User: What surface does this minibinder cover on its target, the probable phosphatase phospho2 from Xenopus tropicalis?

Target: MKTLLVFDFDHTIINDNSDTWIVQCVPGKKLPNGLQNSYEKGKWTEYMGRVFSYLGEQGIREEDMKRIMIAIPYTPGMTDLLHFIGQNKDSFDCIIISDSNTIFIDWILTHANVHNVFDKVFTNPAAFDSVGNLTVQNFHVHHCTTCPTNLCKKKVLEEFVAKQSSNSAHYSKIVYVGDGGNDLCPVTFLKKGDIAMPRAGYTLDKHIAKDVTLVDSTISVWSTGAEILSHLKLLLEH

Starting binder: GLTPLELFNREMDAFEASLPKKKTKAEKAKAFAKAKKRAKKAIGDKIDDELEGLFEIQKHLRVN

Here is the predicted structure of the unmutated complex.
């Protein structure tokens, strides 16, 4: 049986947030006050849609956005980790569950030549419309009260594991690697034999530290991809 | 009392007013980190991933 590796994207695979990194395209380094103040809690994807429309109105084209996005730094040690996973696909299935979008993740992973490491990428669908503006939609509808409206990572993980099980693909272990508060919900799906890997000093780490009883799995805090790599090498030895 | 967004806006306005033209990128980043820490203390337990995203947007616009 294989190990399932589940990665968050922002502040986990990449060392910044893709939805916020893109604002460096903004002319004059300032969003209009009305646009900035239009944010509503729980409606992040709708807010980003308005930001993307603004970029299009200012003449920012797909190629301009791609240039900015492919410059985003990967987390230290992450590219070595991803290369290792790619060399060991007999032992690992690897997925992303992310609040980013399909366009950003595709550009970033393809530019770094690591897209093939991931068996599936679950994220908000995005596309350029007929006038060249980036659009984004919610990934699904869900009823989790603690997750962002666009995507419940726990629901995605549960459904993926169930689908794999129905295809006779059973995982001996799930390893969840993340950083943010929206990673707590999927981490509560993990069982005693699984591993939660919160990024040291980020929101997920802090939430778990406040109440370790929320998590049934073992917990292994990480700071770099090299630490995650060391854990994966130990898993292969046993 | 002020909402989390109103507290965010107040602290970002104060940061903008305090930002001197001649600061280096590193000096701006340190000043922003200090302003963010003050804002998060005022917002308290209501800080969430979406508000962190708004702080990151402001950092990218004002520091870079």
């Amino acid at each position: 049986m294989k190990t399932l590796l589940v990665f968050d994207f922002d502040h986990t695979i990449i060392n910044d947030n893709s939805d916020t990194w893109i604002v460096q395209c903004v002319p004059g380094k300032k969003l209009p006050n009305g646009l900035q103040n239009s944010y509503e809690k729980g409606k992040w994807t709708e807010y980003m849609g308005r930001v993307f429309s603004y970029l299009g109105e200012q003449g920012i084209r797909e190629e301009d956005m791609k240039r900015i996005m492919i410059a985003i730094p990967y987390t230290p040690g992450m590219t070595d980790l991803l290369h290792f996973i790619g060399q060991n696909k007999d032992s690992f299935d690897c997925i992303i569950i992310s609040d980013s979008n399909t366009i950003f993740i595709d550009w970033i992973l393809t530019h770094a030549n690591v897209h093939n490491v991931f068996d599936k990428v679950f994220t908000n669908p995005a596309a350029f419309d007929s006038v060249g503006n980036l659009t984004v939609q919610n990934f699904h509808v869900h009823h989790c009260t603690t997750c962002p409206t666009n995507l419940c990572k726990k629901k995605v993980l549960e459904e993926f594991v169930a689908k794999q099980s129905s295809n006779s693909a059973h995982y001996s272990k799930i390893v969840y690697v993340g950083d943010g508060g929206n990673d707590l919900c999927p981490v509560t799906f993990l069982k005693k034999g699984d591993i939660a890997m919160p990024r040291a000093g980020y929101t997920l780490d802090k939430h778990i530290a406040k109440d370790v009883t929320l998590v049934d799995s073992t917990i292994s805090v990480w700071s770099t991809g090299a630490e995650i790599l060391s854990h994966l090498k130990l898993l292969l030895e046993h | 009392g002020l909402t989390p967004l109103e507290l965010f806006n107040r602290e970002m306005d104060a940061f903008e007013a305090s930002l001197p033209k001649k600061k280096t990128k590193a000096e701006k980043a340190k000043a922003f980190a200090k302003a963010k820490k003050r804002a998060k203390k005022a917002i308290g337990d209501k800080i969430d991933d979406e508000l962190e995203g708004l702080f990151e947007i402001q950092k990218h616009l004002r520091v870079n």

Advisor: It covers a hydrophobic patch around target Val23, Leu31, Tyr39 and Trp44, bordered by polar residues such as His11 and Asp16. The 64-residue binder meets it mainly through helix 3. All structures and outcomes here are computed predictions, with no experiments behind them.

User: What does the first trial, binder mutation K59E, do?

Advisor: Lys59, in helix 3, has no lasting target contact. The predicted effect is strongly negative. No reliable binding pose emerges, which the contacts do not explain.

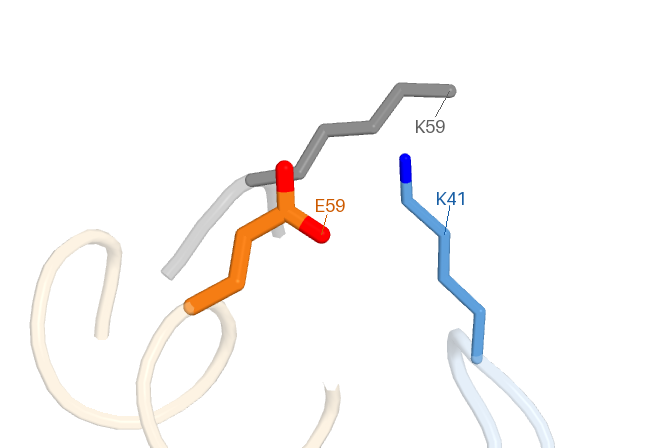
K59E near target Lys41, with the old binder overlaid on the new pose, the old side chain gray, the new orange and target residues blue. Dashes in these pictures mark polar contacts in a single prediction; a bond that most other predictions lack is treated as absent in the text.

User: What about I57L?

Advisor: Ile57, in helix 3, rests against target Thr20, Val23 and Trp44. With leucine, the design is predicted to bind far worse. Its placement becomes uncertain, suggesting that shape matters here as well as hydrophobicity.

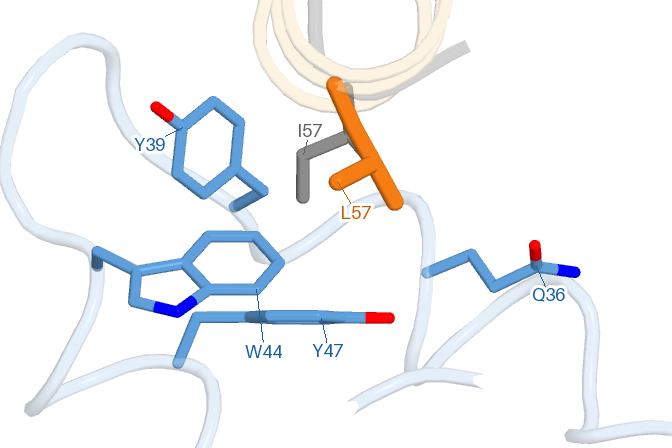
I57L, old binder overlaid on the new pose, with target Gln36, Tyr39, Trp44 and Tyr47.

User: And L54V?

Advisor: Leu54, in helix 3, nestles among target Tyr39, Trp44 and Tyr47. The modelled interaction gets much weaker. There is no dependable pose, perhaps because valine is too short for this aromatic cluster and less suited to a helix.

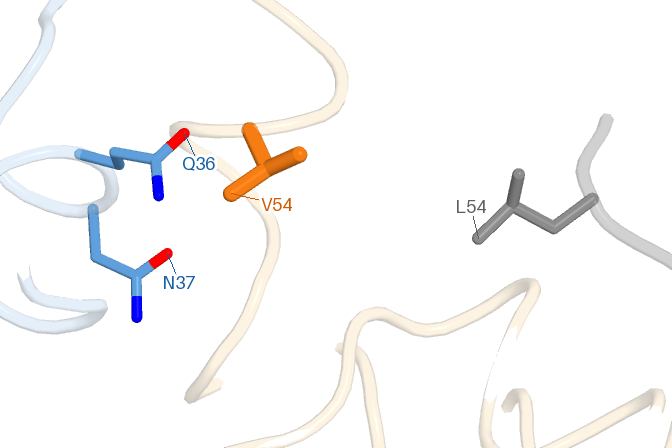
L54V, old binder overlaid on the new pose, with target Gln36 and Asn37.

User: How does I57Y fare?

Advisor: This again replaces the isoleucine touching target Thr20, Val23 and Trp44. It is predicted to impair binding severely. Tyrosine reaches target Leu31, Tyr47 and Val51 but leaves Trp44, while binder Asp49 and His60 lose hydrogen bonds to target Asn182 and Thr20, respectively. Taken with I57L, this suggests a site fitted to isoleucine's shape.

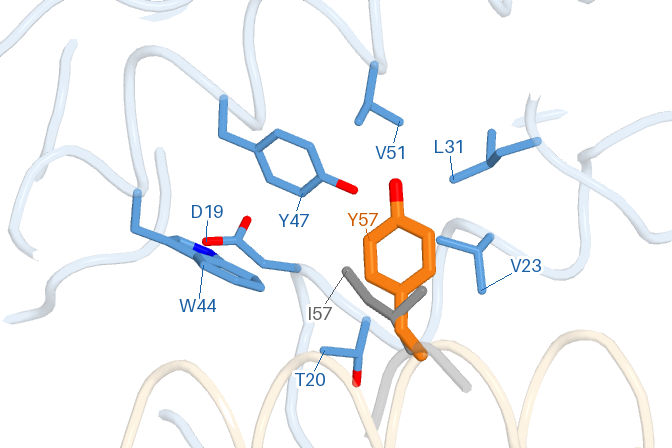
I57Y with target Thr20, Val23, Leu31, Trp44, Tyr47 and Val51.

User: What happens with K22F?

Advisor: Lys22 sits in a binder loop without steady target contact. The predicted effect is heavily negative. The binder cannot be placed confidently, for no reason evident in the contacts.

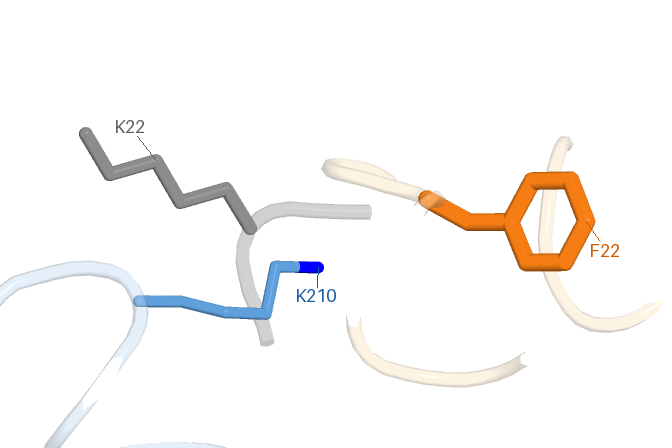
K22F, old binder overlaid on the new pose, with target Lys210.

User: And D49Q with E56F?

Advisor: In helix 3, Asp49 hydrogen-bonds to the backbone of target Gly181 and Asn182. Binder Glu56 hydrogen-bonds to target His11 and touches Thr20, near the like-charged Asp16. The pair is predicted to bind far worse, with no reliable pose. Lost polar anchoring may be responsible, but neither mutation can be singled out.

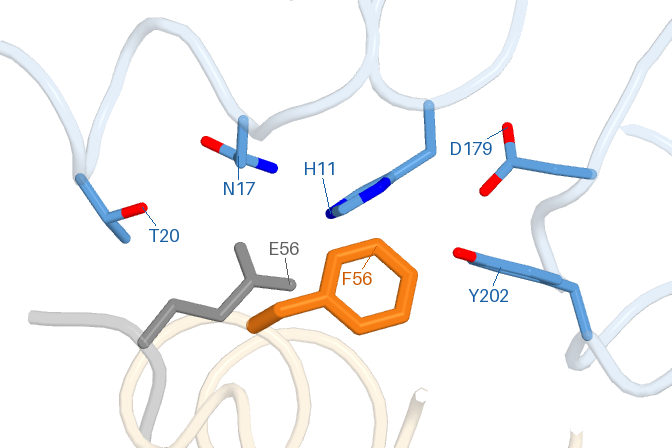
E56F with target His11, Asn17, Thr20, Asp179 and Tyr202.

User: What does A33E do?

Advisor: Ala33, in helix 2, makes no persistent target contact. The modelled interaction gets stronger, and this becomes the running best. Glu33 also stays off the target, but binder Gln58 gains a hydrogen bond to target Gln36, and binder His60 trades its bond to target Thr20 for contact with Val23. The benefit is presumably indirect.

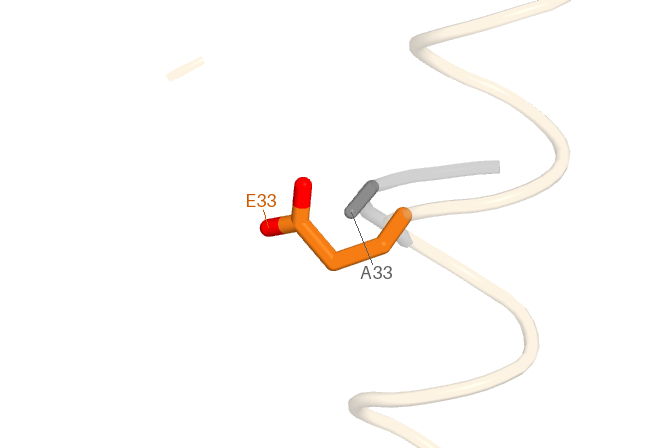
A33E, with no target residue close enough to draw.

User: How about D49H with G53L?

Advisor: Asp49 holds the target backbone at Gly181 and Asn182, while binder Gly53, also in helix 3, grazes target Thr20 and Trp44. The predicted effect is neutral, so neither is kept. Leu53 fits against target Asn17, Thr20 and Trp44, but binder His49 only brushes target Asn182. Added packing may offset lost hydrogen bonds.

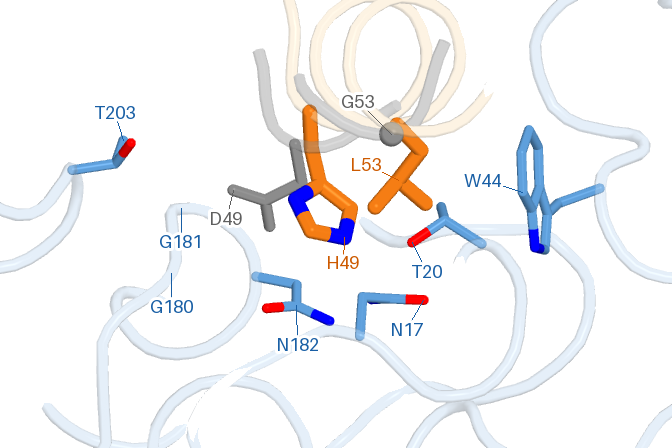
D49H and G53L with target Asn17, Thr20, Trp44, Gly181 and Asn182.

User: And L5I?

Advisor: Leu5, in helix 1, leans on target Tyr39. The design is predicted to bind about equally well, and the running best stands. Isoleucine meets the same ring, so either side chain seems adequate.

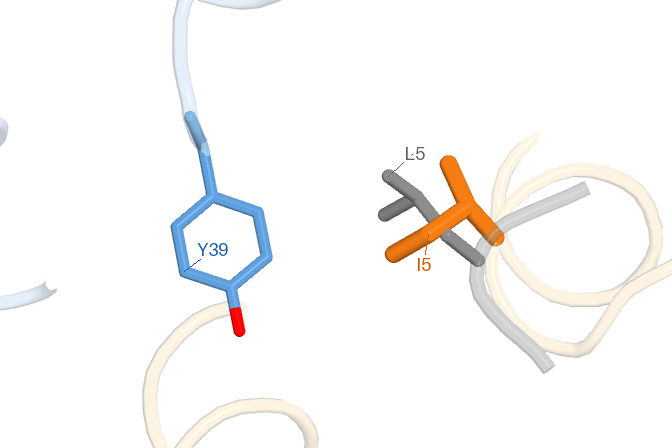
L5I with target Tyr39.

User: What about K22Y?

Advisor: The binder's loop residue Lys22 has no regular target partner. Tyrosine is predicted to improve binding slightly and is kept. It has no partner either, though binder Arg62 gains a hydrogen bond to the backbone of target Lys29. The contacts do not explain why tyrosine and phenylalanine differ so much, and A33E is present only with tyrosine.

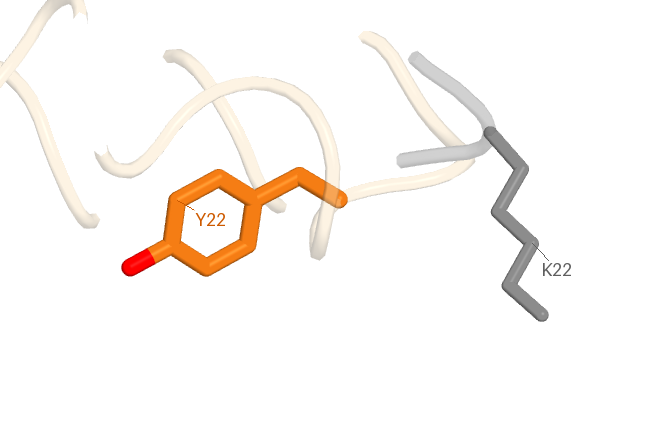
K22Y, old binder overlaid on the new pose, with no target residue nearby.

User: What does K46E do?

Advisor: Lys46, in the loop before helix 3, does not engage the target. The modelled interaction is essentially unchanged, so the running best stays. Glutamate likewise finds no partner.

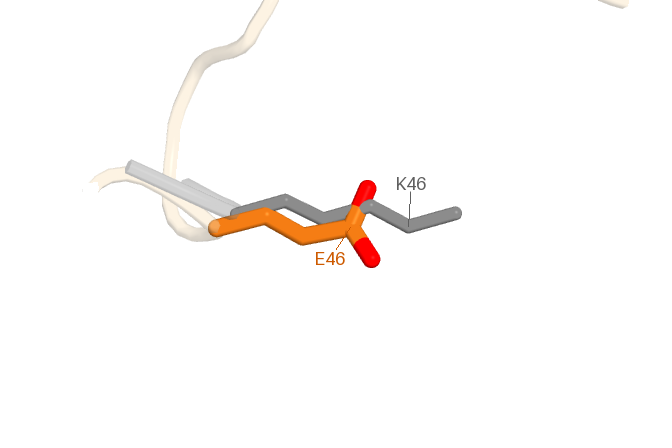
K46E, with no target residue in drawing range.

User: And K46E together with K59E?

Advisor: Neither binder lysine holds the target steadily. The predicted effect is slightly positive, and both mutations join the running best. Neither glutamate makes lasting contact, though a more negative binder might suit this lysine-rich target site. Since K59E alone is predicted to harm the starting design badly, its effect apparently depends on the surrounding sequence.

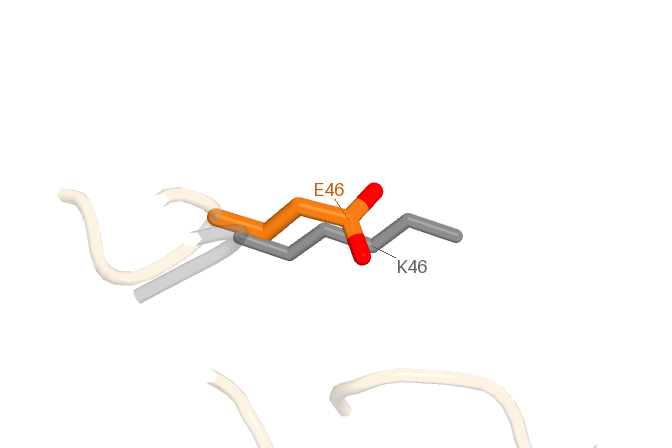
K46E in the paired trial, with no target residue nearby.

User: How does L54F fare?

Advisor: Leu54 now lies against target Tyr39 and Trp44. Phenylalanine is predicted to impair binding. It also reaches target Gln36 and Tyr47, but binder Leu5 loses target Tyr39 and binder Gln58 loses its bond to target Gln36. The ring may crowd its neighbors where valine falls short.

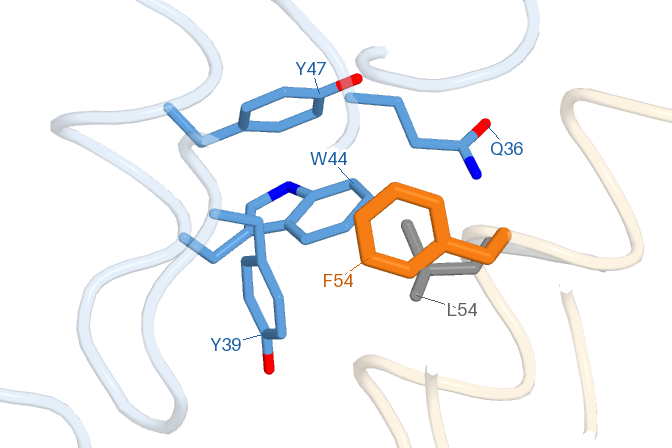
L54F with target Gln36, Tyr39, Trp44 and Tyr47.

User: What about E56N?

Advisor: Glu56 now hydrogen-bonds to target His11 and Thr20, still close to Asp16. The modelled interaction gets weaker. Asparagine merely touches target Thr20, suggesting that glutamate's reach and hydrogen bonds outweigh the charge repulsion.

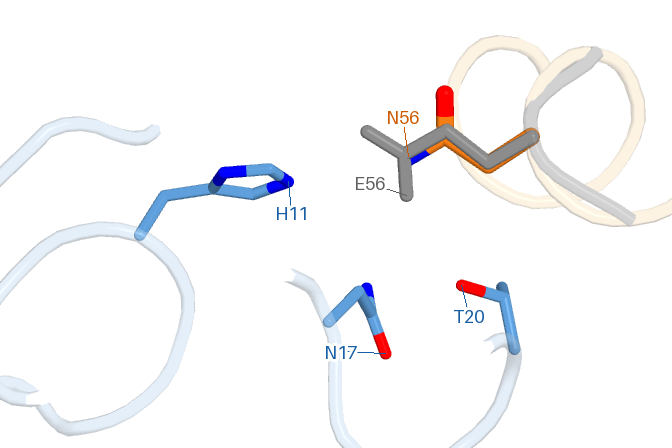
E56N with target His11, Asn17 and Thr20.

User: And E50W?

Advisor: Glu50, in helix 3, hydrogen-bonds to target Tyr39 and the Gly42 backbone, and lies along Trp44. The design is predicted to bind far worse. No convincing pose remains, probably because bulky tryptophan cannot accept those hydrogen bonds.

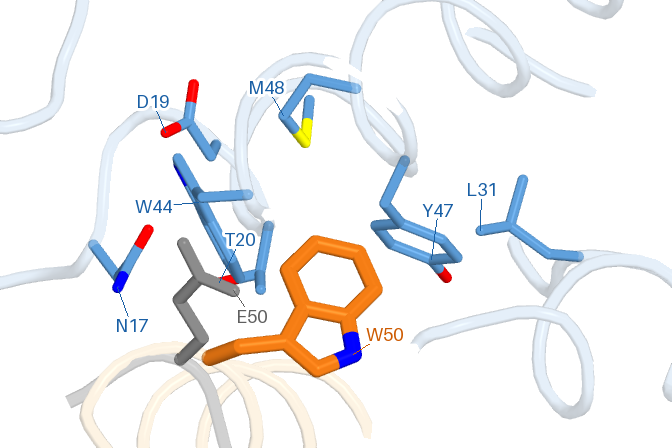
E50W, old binder overlaid on the new pose, with target Thr20, Leu31, Trp44 and Tyr47.

User: What happens with H60K?

Advisor: His60, in helix 3, hydrogen-bonds to target Asp16 and contacts Thr20, Trp21 and Gln24. The predicted effect is negative. Lysine forms a salt bridge with target Asp16 and a hydrogen bond to Thr20 but leaves Gln24, while binder Gln58 and Arg62 lose their hydrogen bonds. The flat histidine ring may seat the helix better.

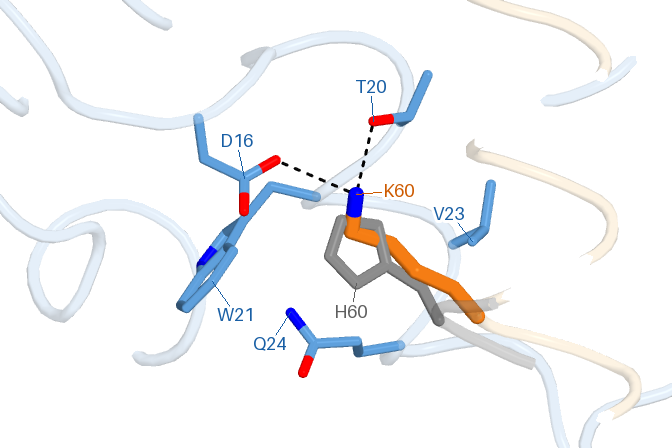
H60K with target Asp16, Thr20, Trp21, Val23 and Gln24.

User: How about Q58M?

Advisor: Gln58, in helix 3, hydrogen-bonds to target Gln36. The modelled interaction gets slightly stronger, making this the running best. Methionine only skims that residue, while binder Asp45 gains a salt bridge with target Lys210. The hydrogen bond appears dispensable, and a small shift in seating may explain the gain.

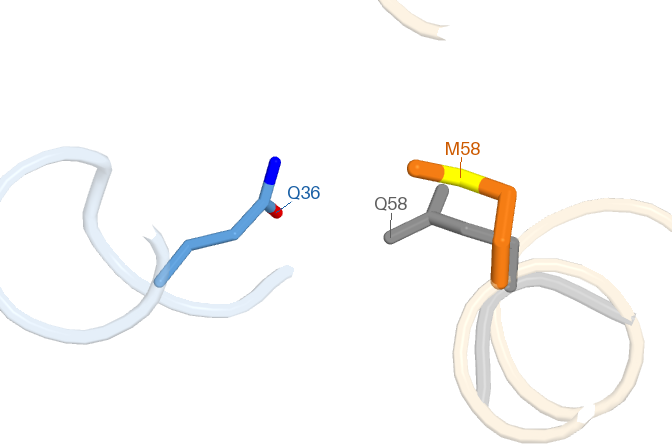
Q58M with target Gln36.

User: What does K34A do?

Advisor: Lys34, in helix 2, lacks a steady target contact. The predicted effect is negligible, and the mutation is not kept. Alanine makes no contact either. Binder Asn64 gains a backbone hydrogen bond to target Lys29 while binder Glu16 loses a salt bridge with target Lys30, possibly an even trade.

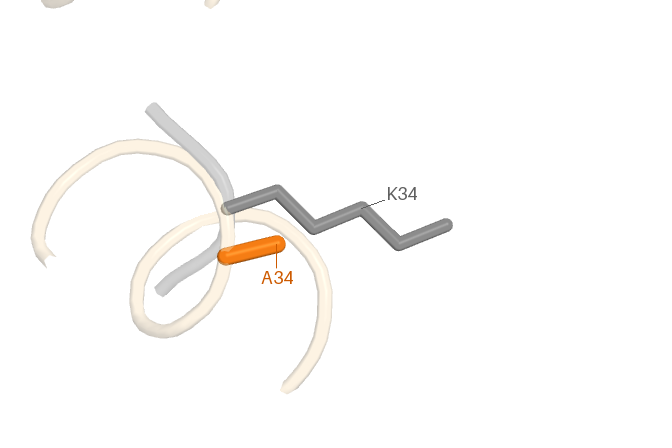
K34A, with no target residue close enough to draw.

User: And D49Y?

Advisor: Asp49 sits against target Gly180 and Gly181, hydrogen-bonding to the backbone of Gly181 and Asn182. The design is predicted to bind worse. Tyrosine contacts target Pro148 and Asn182 without those bonds, and binder Asp45 loses its bridge to target Lys210. A small carboxylate probably suits this stretch of backbone better.

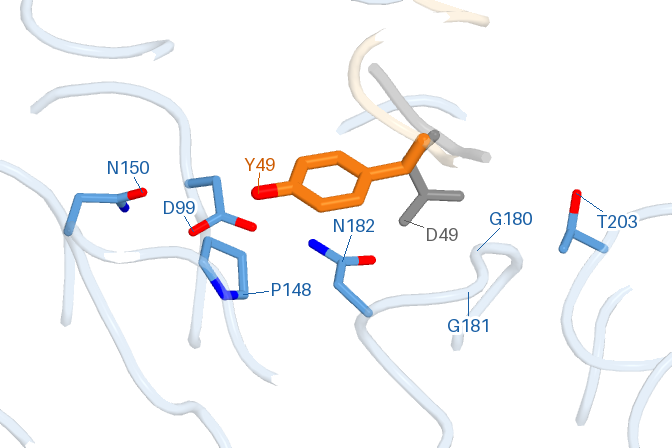
D49Y with target Pro148, Gly180, Gly181 and Asn182.

User: Which design is best overall, and what does this target want?

Advisor: The best carries K22Y, A33E, K46E, Q58M and K59E. It is predicted to bind far better than the start, with a confidently modelled interface, although none of these side chains makes substantial target contact.

Final binder: GLTPLELFNREMDAFEASLPKYKTKAEKAKAFEKAKKRAKKAIGDEIDDELEGLFEIMEHLRVN

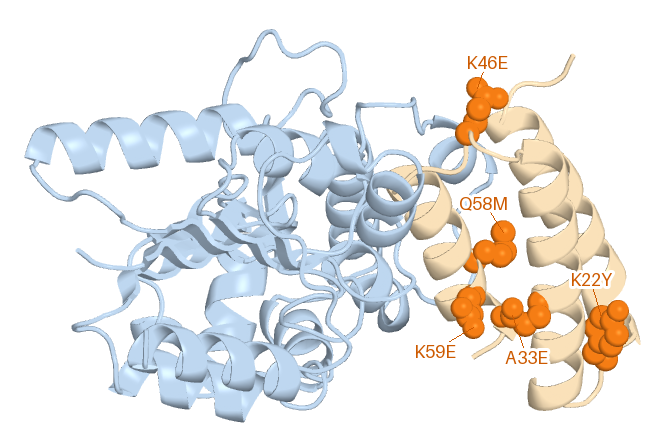
The final complex, with the target pale blue, the binder pale orange and side chains that differ from the start as orange spheres.

The predictions favor a binder helix with closely fitted aliphatic side chains: Leu54 against target Tyr39 and Trp44, and Ile57 against target Thr20, Val23 and Trp44. Binder Leu61, never varied, extends this face to target Val26 and Leu31.

Around that core, they favor binder carboxylates at Asp49 for the target's Gly181 and Asn182 backbone, Glu50 for target Tyr39 and Gly42, and Glu56 for target His11 and Thr20, plus binder His60 for target Asp16. Extra negative charge away from the interface may help, depending on context. They argue against resizing or reshaping binder positions 54 and 57, putting lysine at 60, or trading the hydrogen-bonding carboxylates for bulky aromatic rings.